Biochemist: The site I want to cover on this Brochothrix KTSC domain-containing protein is awkward. Greasy and aromatic side chains sit right beside polar ones, so a binder has to bury the first without leaving the second unsatisfied. The binder is a nanobody, and we'll number both chains sequentially as shown.
Target, the KTSC domain-containing protein: MNMHPVVSETISSIGYNQTKQELHVKLAATTYAYLNVPSYIFQGLMSAASKGEYYNVYIENSFEFRSVVEA
Starting nanobody, our first reference: QVQLQESGGGLVQAGGSLRLSCAASGGISSILYVAWFRQAPGKAREFAAGIIISNGRTDYEDSVKGRFTISRDNAKNTMYLQMNSLKPEDTAVYYCAALARVSDSDGYTPKLKYYWGKGTQVTVSS

Backbone model:
């Protein structure tokens, strides 16, 4: 999955897999993989003025997730 | 509280068509997004098609694009998946899913939650 750097105080990069609807969000050293995330939620995150606030409101507590160990 | 009931699955020959239905009840005004997922034997459940309720925009997994059409009838609170040009690799259990806003009785900020149907079997013979 390609991770794209973003401008945010809390999020360093974001990636999305449309086939699995899996959203990866990197916070500090940890990447979280959120499951079954609709494409429009990902698009909203990418276009948000504050990606950190969008993530906290719409993603963090709404979708099941796992931690991803990245190099 | 959202309840989903799928129907329309069955056995069909390759090249054939089926139309799946997903009837929604309970908390319908809170639904933001409805989708079909499918799970083939021995594989993970995968996204097939989805529709945003507010604007009707659709999204499709590449392998079904051009063959499957998701639609809805707001008056009947029913979503449909028209499946044309079916192939044996389309054989799977198809699940209807709804993403809805929920509110906790304890006053927590609203969050989103998926509700899932029980699934309907689609079998495409060669």
């Amino acid at each position: 999955m390609n991770m794209h750097p973003v401008v945010s105080e809390t999020i360093s990069s974001i990636g999305y897999n449309q086939t699995k609807q899996e959203l990866h969000v990197k916070l500090a050293a940890t990447t979280y993989a959120y499951l079954n995330v609709p494409s429009y939620i990902f698009q909203g995150l990418m276009s948000a003025a504050s990606k950190g606030e969008y993530y906290n409101v719409y993603i963090e507590n709404s979708f099941e997730f796992r931690s991803v160990v990245e190099a | 509280q959202v309840q989903l009931q799928e129907s329309g699955g069955g056995l069909v020959q390759a090249g054939g068509s089926l139309r799946l239905s997903c009837a929604a009840s309970g908390g319908i005004s809170s639904i933001l997004y409805v989708a079909w997922f499918r799970q083939a034997p021995g594989k993970a459940r995968e996204f097939a098609a989805g529709i945003i309720i507010s604007n009707g925009r659709t999204d499709y997994e590449d392998s079904v694009k051009g063959r499957f059409t998701i639609s809805r009838d707001n008056a009947k609170n029913t979503m449909y998946l028209q499946m044309n040009s079916l192939k044996p690799e389309d054989t799977a259990v198809y699940y209807c899913a709804a993403l809805a806003r929920v509110s906790d009785s304890d006053g927590y900020t609203p969050k989103l939650k998926y509700y899932w149907g029980k699934g309907t079997q689609v079998t495409v013979s060669s």

Structural biologist: One caution: every structure here is a computer model, and every verdict on binding is inferred from those models, not measured.

Biochemist: Start with CDR3. Y114 hydrogen-bonds to the backbone of the target's N36 and packs against N36 and F63. In the Y114R variant, will the swap let the binder engage the target more strongly?

Structural biologist: No, far less strongly, by prediction. The model no longer settles on a way to dock, so there are no new contacts to trust. Probably a charged, flexible arginine is a poor stand-in for an aromatic ring beside F63. The reference stays.

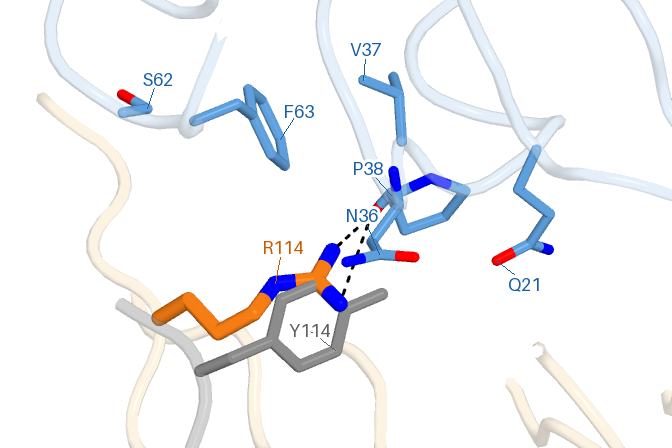
Close-up of Y114R, with the old side chain in gray, the new one in orange and the target's Q21, N36, V37, P38, S62 and F63 in blue. The close-ups each come from a single predicted structure, whose polar contacts are dashed; a bond that most other predictions lack is treated as absent in the text.

Biochemist: Now three swaps together: I52W/D59Y/K111S. In CDR2, I52 packs on the target's Y40 and D59 hydrogen-bonds to Q18. In CDR3, K111 just grazes N61 and S62. Relative to the reference, is binding expected to rise or fall?

Structural biologist: Fall, and by a lot, in the prediction. Again the docking is unresolved. Added bulk at 52 and lost charge at 59 are both plausible causes, but the trio can't tell us which swap matters. We keep the reference.

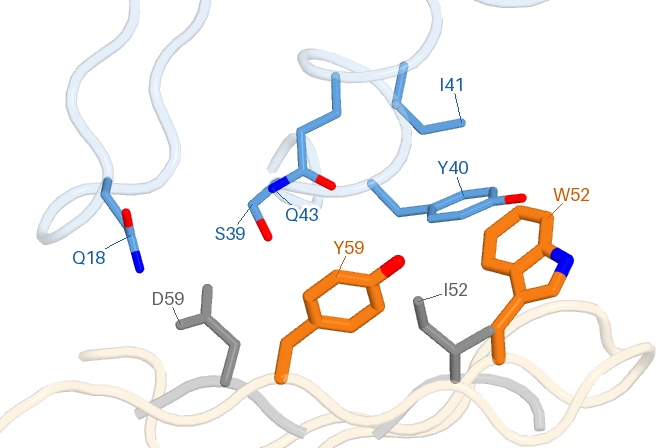
Close-up of I52W and D59Y, with the target's Q18, S39, Y40, I41 and Q43.

Biochemist: Another triple, Y33L/L99F/L112Y. Y33, in CDR1, hydrogen-bonds to the target's Q21 and packs on P38 and Y40. L99 packs on P38 and F63. L112 packs on S62 and F63, and its backbone hydrogen-bonds to S62. Is predicted binding preserved, improved or reduced?

Structural biologist: Sharply reduced, according to the model, which can't place the binder with confidence. Three contact residues change size or polarity at once, so the blame can't be divided. The reference is unchanged.

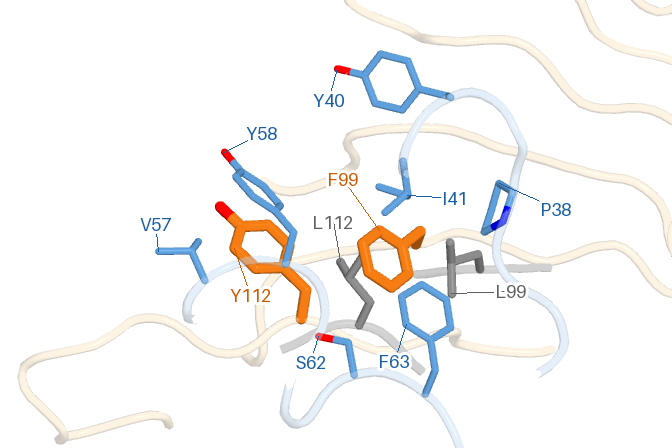
Close-up of Y33L/L99F/L112Y at L99F and L112Y, with the target's P38, Y40, I41, V57, Y58, S62 and F63.

Biochemist: Then a single swap in CDR1, L32Y. L32 only brushes the target's Y40. Does the swap reduce predicted binding?

Structural biologist: Yes, it's predicted to reduce it, though less drastically than the earlier variants. Y32 still only brushes Y40, while P110 in CDR3 now packs on V57. Those contacts don't explain the loss. L32 stays in the reference.

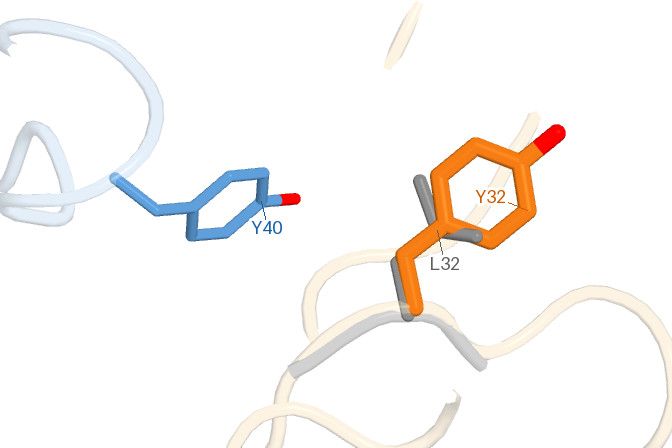
Close-up of L32Y, with the target's Y40.

Biochemist: Let's isolate L99F. L99 sits against the target's P38 and F63, and phenylalanine is greasy too. True or false: the swap changes predicted binding very little?

Structural biologist: False; predicted binding deteriorates badly, and the docked position is lost. Since phenylalanine is also hydrophobic, its larger, more rigid shape is the likelier problem. L99 remains.

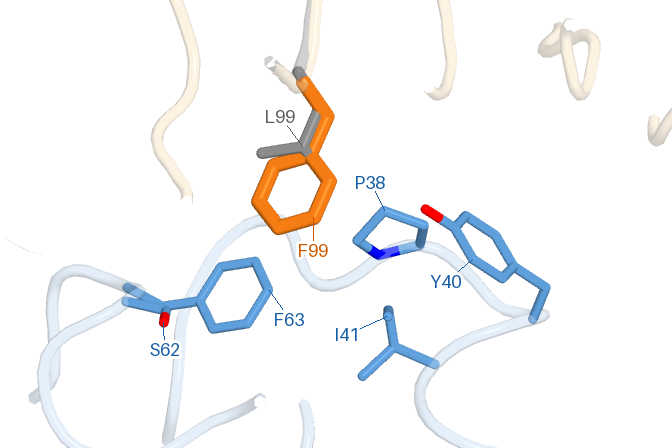
Close-up of L99F, with the target's P38, Y40, I41, S62 and F63.

Biochemist: Back to Y33, with its hydrogen bond to Q21 and its packing on P38 and Y40. Is Y33M something I'd regret ordering, binding-wise?

Structural biologist: Probably; predicted binding gets worse, by a plain margin. M33 still packs on P38 and Y40, but the bond to Q21 is gone. Methionine can fill space but lacks tyrosine's hydroxyl, which likely accounts for the drop. Y33 is kept.

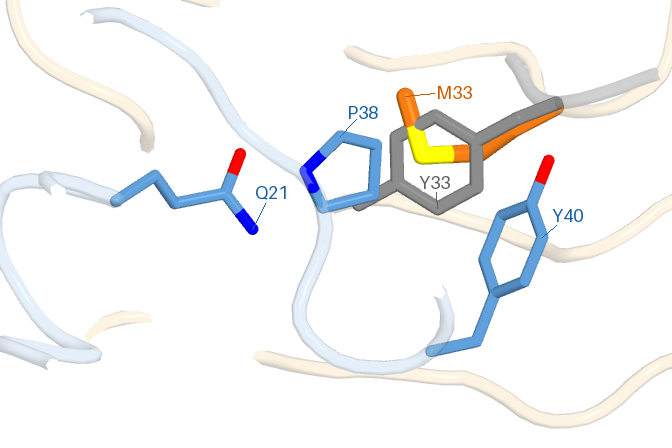
Close-up of Y33M, with the target's Q21, P38 and Y40.

Biochemist: In CDR2, I52 packs on the target's Y40. Would I52Y, tyrosine facing tyrosine, let the binder engage more strongly?

Structural biologist: No, much less strongly in the prediction, with no dependable docking left to read. The extra size of the ring may simply not fit where isoleucine does. The reference holds.

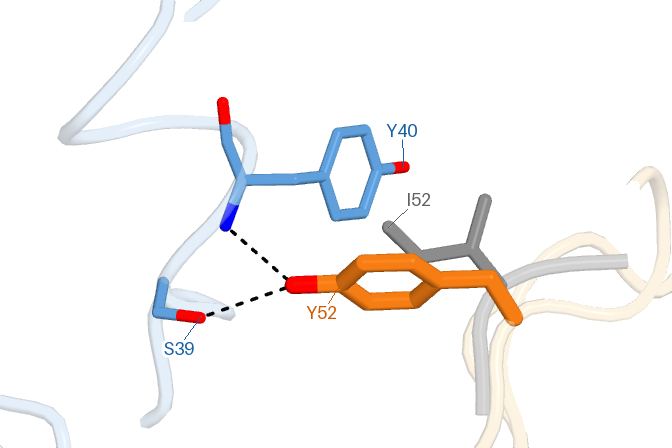
Close-up of I52Y, with the target's S39 and Y40.

Biochemist: L99 again, packed on P38 and F63, but now with a charge: L99R. Should we expect binding to rise or fall against the reference?

Structural biologist: Fall steeply, the model suggests, and the interface can't be placed reliably. Arginine's charge is likely costly against proline and phenylalanine. L99 survives again.

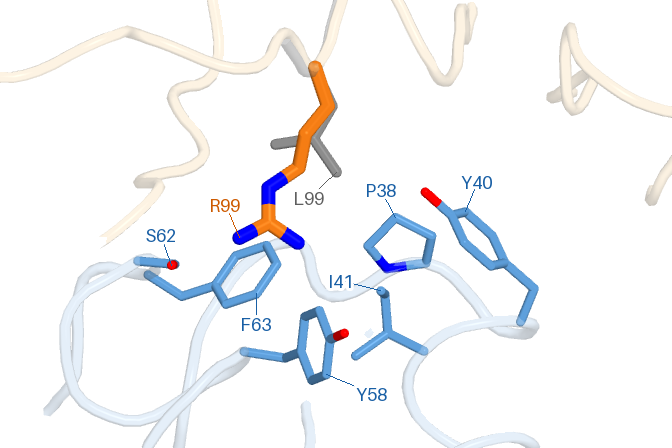
Close-up of L99R, laid onto the earlier design's pose, with the target's P38, Y40, I41, Y58, S62 and F63.

Biochemist: Y33T keeps a hydroxyl but loses the ring that packs on P38 and Y40. Is binding preserved, improved or reduced?

Structural biologist: Greatly reduced, by prediction, with no trustworthy docked arrangement. Threonine is probably too small to cover what tyrosine covers, hydroxyl or not. Y33 stays.

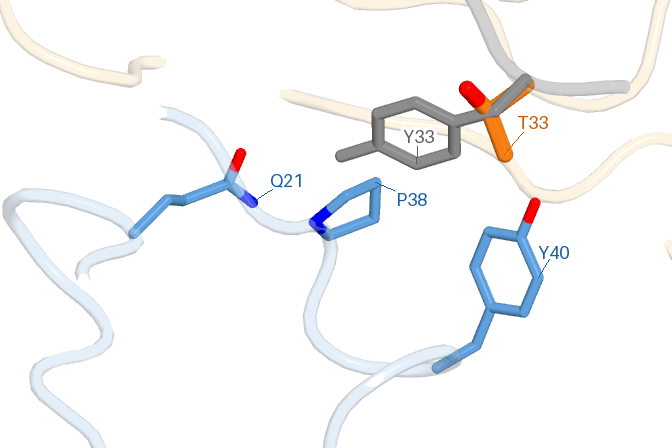
Close-up of Y33T, laid onto the earlier design's pose, with the target's Q21, P38 and Y40.

Biochemist: Next, D59E/T109I/K111R. D59 hydrogen-bonds to the target's Q18, T109 has no steady contact, and K111 grazes N61 and S62. Does this combination reduce binding?

Structural biologist: No, it's predicted to increase it. E59 now hydrogen-bonds to Q21 and to the backbone of S39 and Y40, and packs on S39. R111 packs on N61, while I109 still touches nothing steadily. Glutamate's longer reach may help, but the three swaps weren't separated. All three go into the new reference.

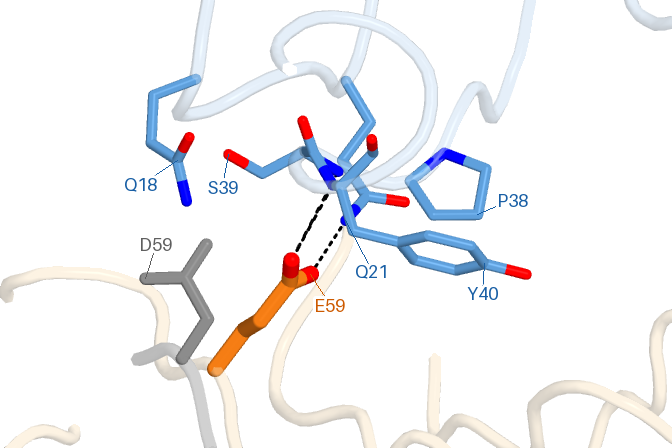
Close-up of D59E from D59E/T109I/K111R, with the target's Q18, Q21, P38, S39 and Y40.

Biochemist: From that reference, Y114K. Y114 still bonds to the backbone of N36 and packs on N36 and F63. True or false: predicted binding hardly changes?

Structural biologist: False; it deteriorates severely in the model, and the docking becomes uncertain. Like arginine, lysine brings charge and no ring, a likely mismatch beside F63. Y114 is retained.

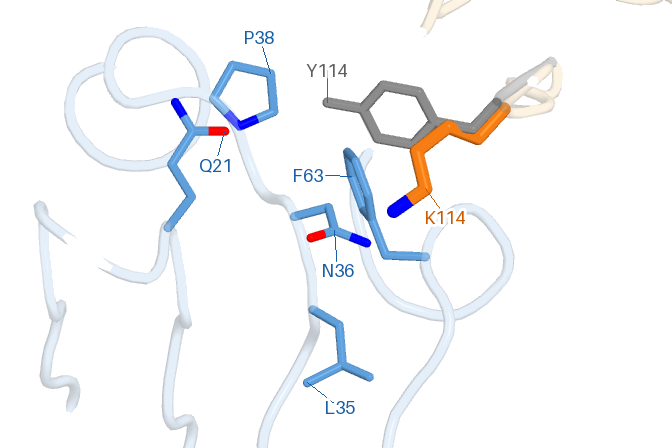
Close-up of Y114K, laid onto the earlier design's pose, with the target's Q21, L35, N36, P38 and F63.

Biochemist: P110T, also in CDR3. P110 comes only marginally close to the target's V57. Would I regret ordering it?

Structural biologist: No, predicted binding improves. T110 is just as marginal to V57, so the contacts don't explain the gain. An effect on the loop itself is possible, but unshown. T110 joins the reference.

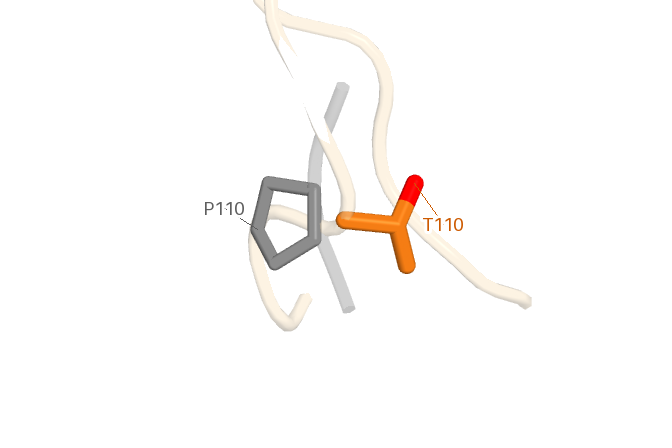
Close-up of P110T; no target residue is close enough to be drawn.

Biochemist: Position 32 again, where leucine merely skims the target's Y40. Will L32E let the binder engage more strongly?

Structural biologist: Yes, more strongly, by prediction. E32 hydrogen-bonds to Y40, a polar partner leucine couldn't engage that way, which probably helps. Elsewhere, L112 gains packing on I41 but loses it on S62, and E59 no longer packs on S39. E32 is carried forward.

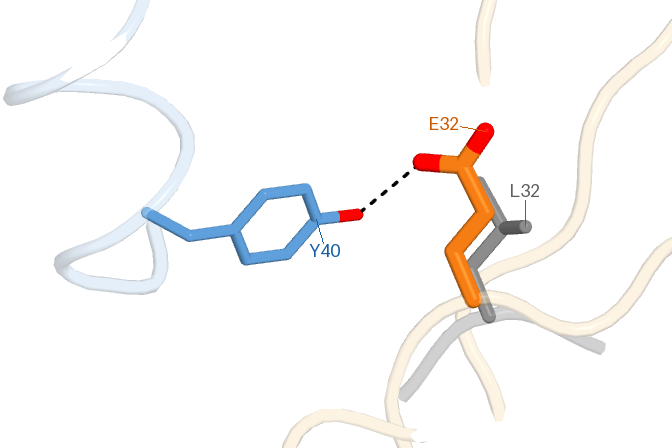
Close-up of L32E, with the target's Y40.

Biochemist: Now Y33R/R111L/L112Y. Y33 has its usual contacts with Q21, P38 and Y40; R111 packs on N61; L112 packs on I41 and Y58, with a backbone hydrogen bond to S62. Is binding expected to rise or fall?

Structural biologist: Fall heavily, in the prediction, with no docked position the model stands behind. Swapping the Y33 ring for a charge is a plausible cause, but the three changes can't be untangled. The reference stands.

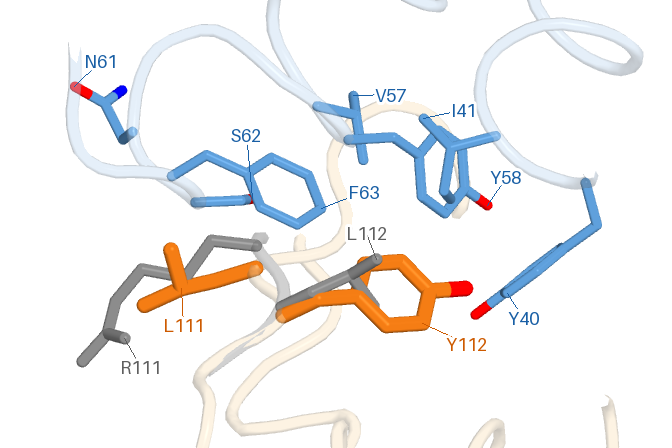
Close-up of R111L and L112Y from Y33R/R111L/L112Y, laid onto the earlier design's pose, with the target's Y40, I41, V57, Y58, N61, S62 and F63.

Biochemist: Y33V alone, then: a small greasy residue in place of the tyrosine that bonds to Q21 and packs on P38 and Y40. Preserved, improved or reduced?

Structural biologist: Strongly reduced, the model predicts. V33 still packs on P38 and Y40, but the bond to Q21 disappears and the whole binder shifts. Valine likely lacks both the size and the polar group needed. Y33 remains.

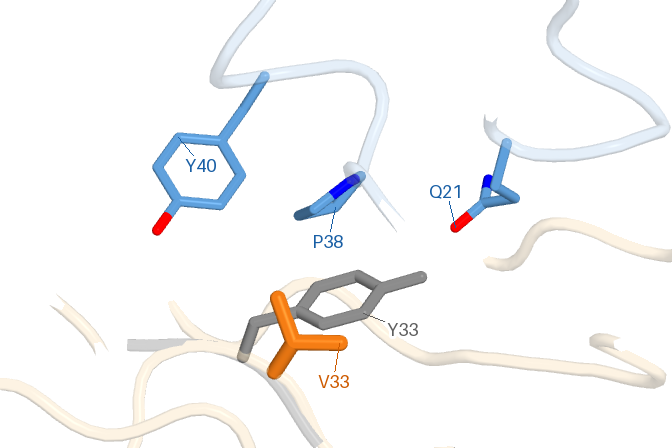
Close-up of Y33V, with the target's Q21, P38 and Y40.

Biochemist: And Y33S, which keeps a hydroxyl on a tiny side chain where Y33 bonds to Q21 and packs on P38 and Y40. Does it reduce binding?

Structural biologist: Yes, it's predicted to reduce it greatly, and confidence in the docking goes too. As with threonine, too little side chain is probably left to cover P38 and Y40. No change to the reference.

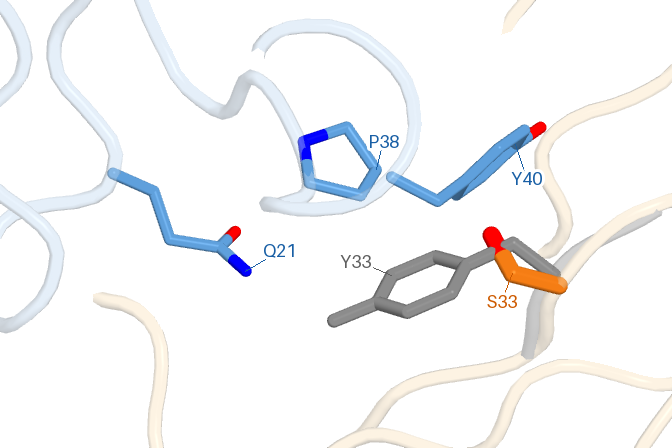
Close-up of Y33S, laid onto the earlier design's pose, with the target's Q21, P38 and Y40.

Biochemist: L112T tests L112 by itself. It packs on the target's I41 and Y58, and its backbone bonds to S62. True or false: little changes?

Structural biologist: False; predicted binding deteriorates markedly. T112 keeps the backbone bond to S62 but loses the packing on I41 and Y58, and R111 no longer packs on N61. Threonine is smaller and more polar, so lost greasy contact is the likely reason. L112 stays.

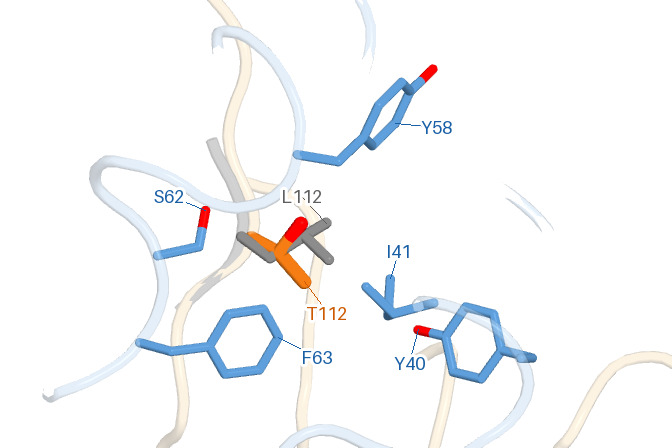
Close-up of L112T, with the target's Y40, I41, Y58, S62 and F63.

Biochemist: So where does the reference end up?

Structural biologist: It's the starting nanobody plus D59E/T109I/K111R, P110T and L32E, and it's the best design overall, predicted to bind far better than the start.
Final nanobody: QVQLQESGGGLVQAGGSLRLSCAASGGISSIEYVAWFRQAPGKAREFAAGIIISNGRTEYEDSVKGRFTISRDNAKNTMYLQMNSLKPEDTAVYYCAALARVSDSDGYITRLKYYWGKGTQVTVSS

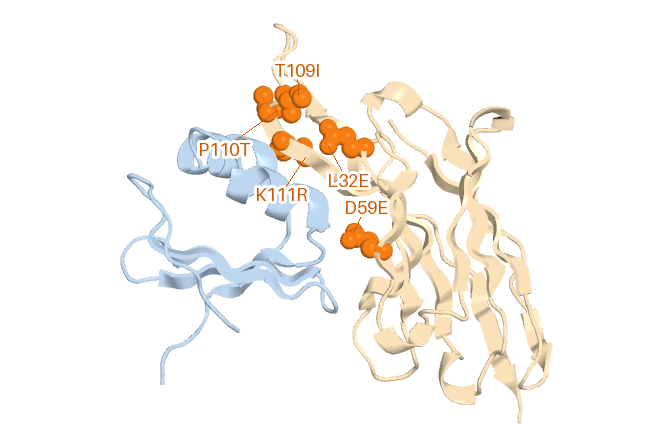
The whole final complex, with the target in pale blue, the binder in pale orange and the side chains that differ from the start as orange spheres.

Biochemist: What does this target want from a binder?

Structural biologist: The predictions favor a tyrosine at 33, big enough to cover P38 and Y40 and polar enough to reach Q21. Methionine and valine keep the packing but lose the bond; serine and threonine are too small. At 114 they favor tyrosine over lysine or arginine, beside N36 and F63.

Biochemist: And the greasy positions?

Structural biologist: Keep leucine at 99, against P38 and F63; both a larger ring and a charge are predicted to hurt. Keep leucine at 112, against I41 and Y58; threonine fails alone, while tyrosine was seen only in combinations. At 52, isoleucine suits Y40 better than tyrosine does, and tryptophan is doubtful, having been tried only alongside other swaps.

Biochemist: Where does polarity pay?

Structural biologist: At 32, glutamate can bond to Y40, where leucine and tyrosine only graze it. Glutamate at 59 and arginine at 111 look promising near Q21, S39 and N61, but they arrived together with T109I, so their separate worth is unknown. Threonine at 110 is favored over proline for reasons the contacts don't show. Above all, avoid trading the central packing residues for charge or for very small side chains.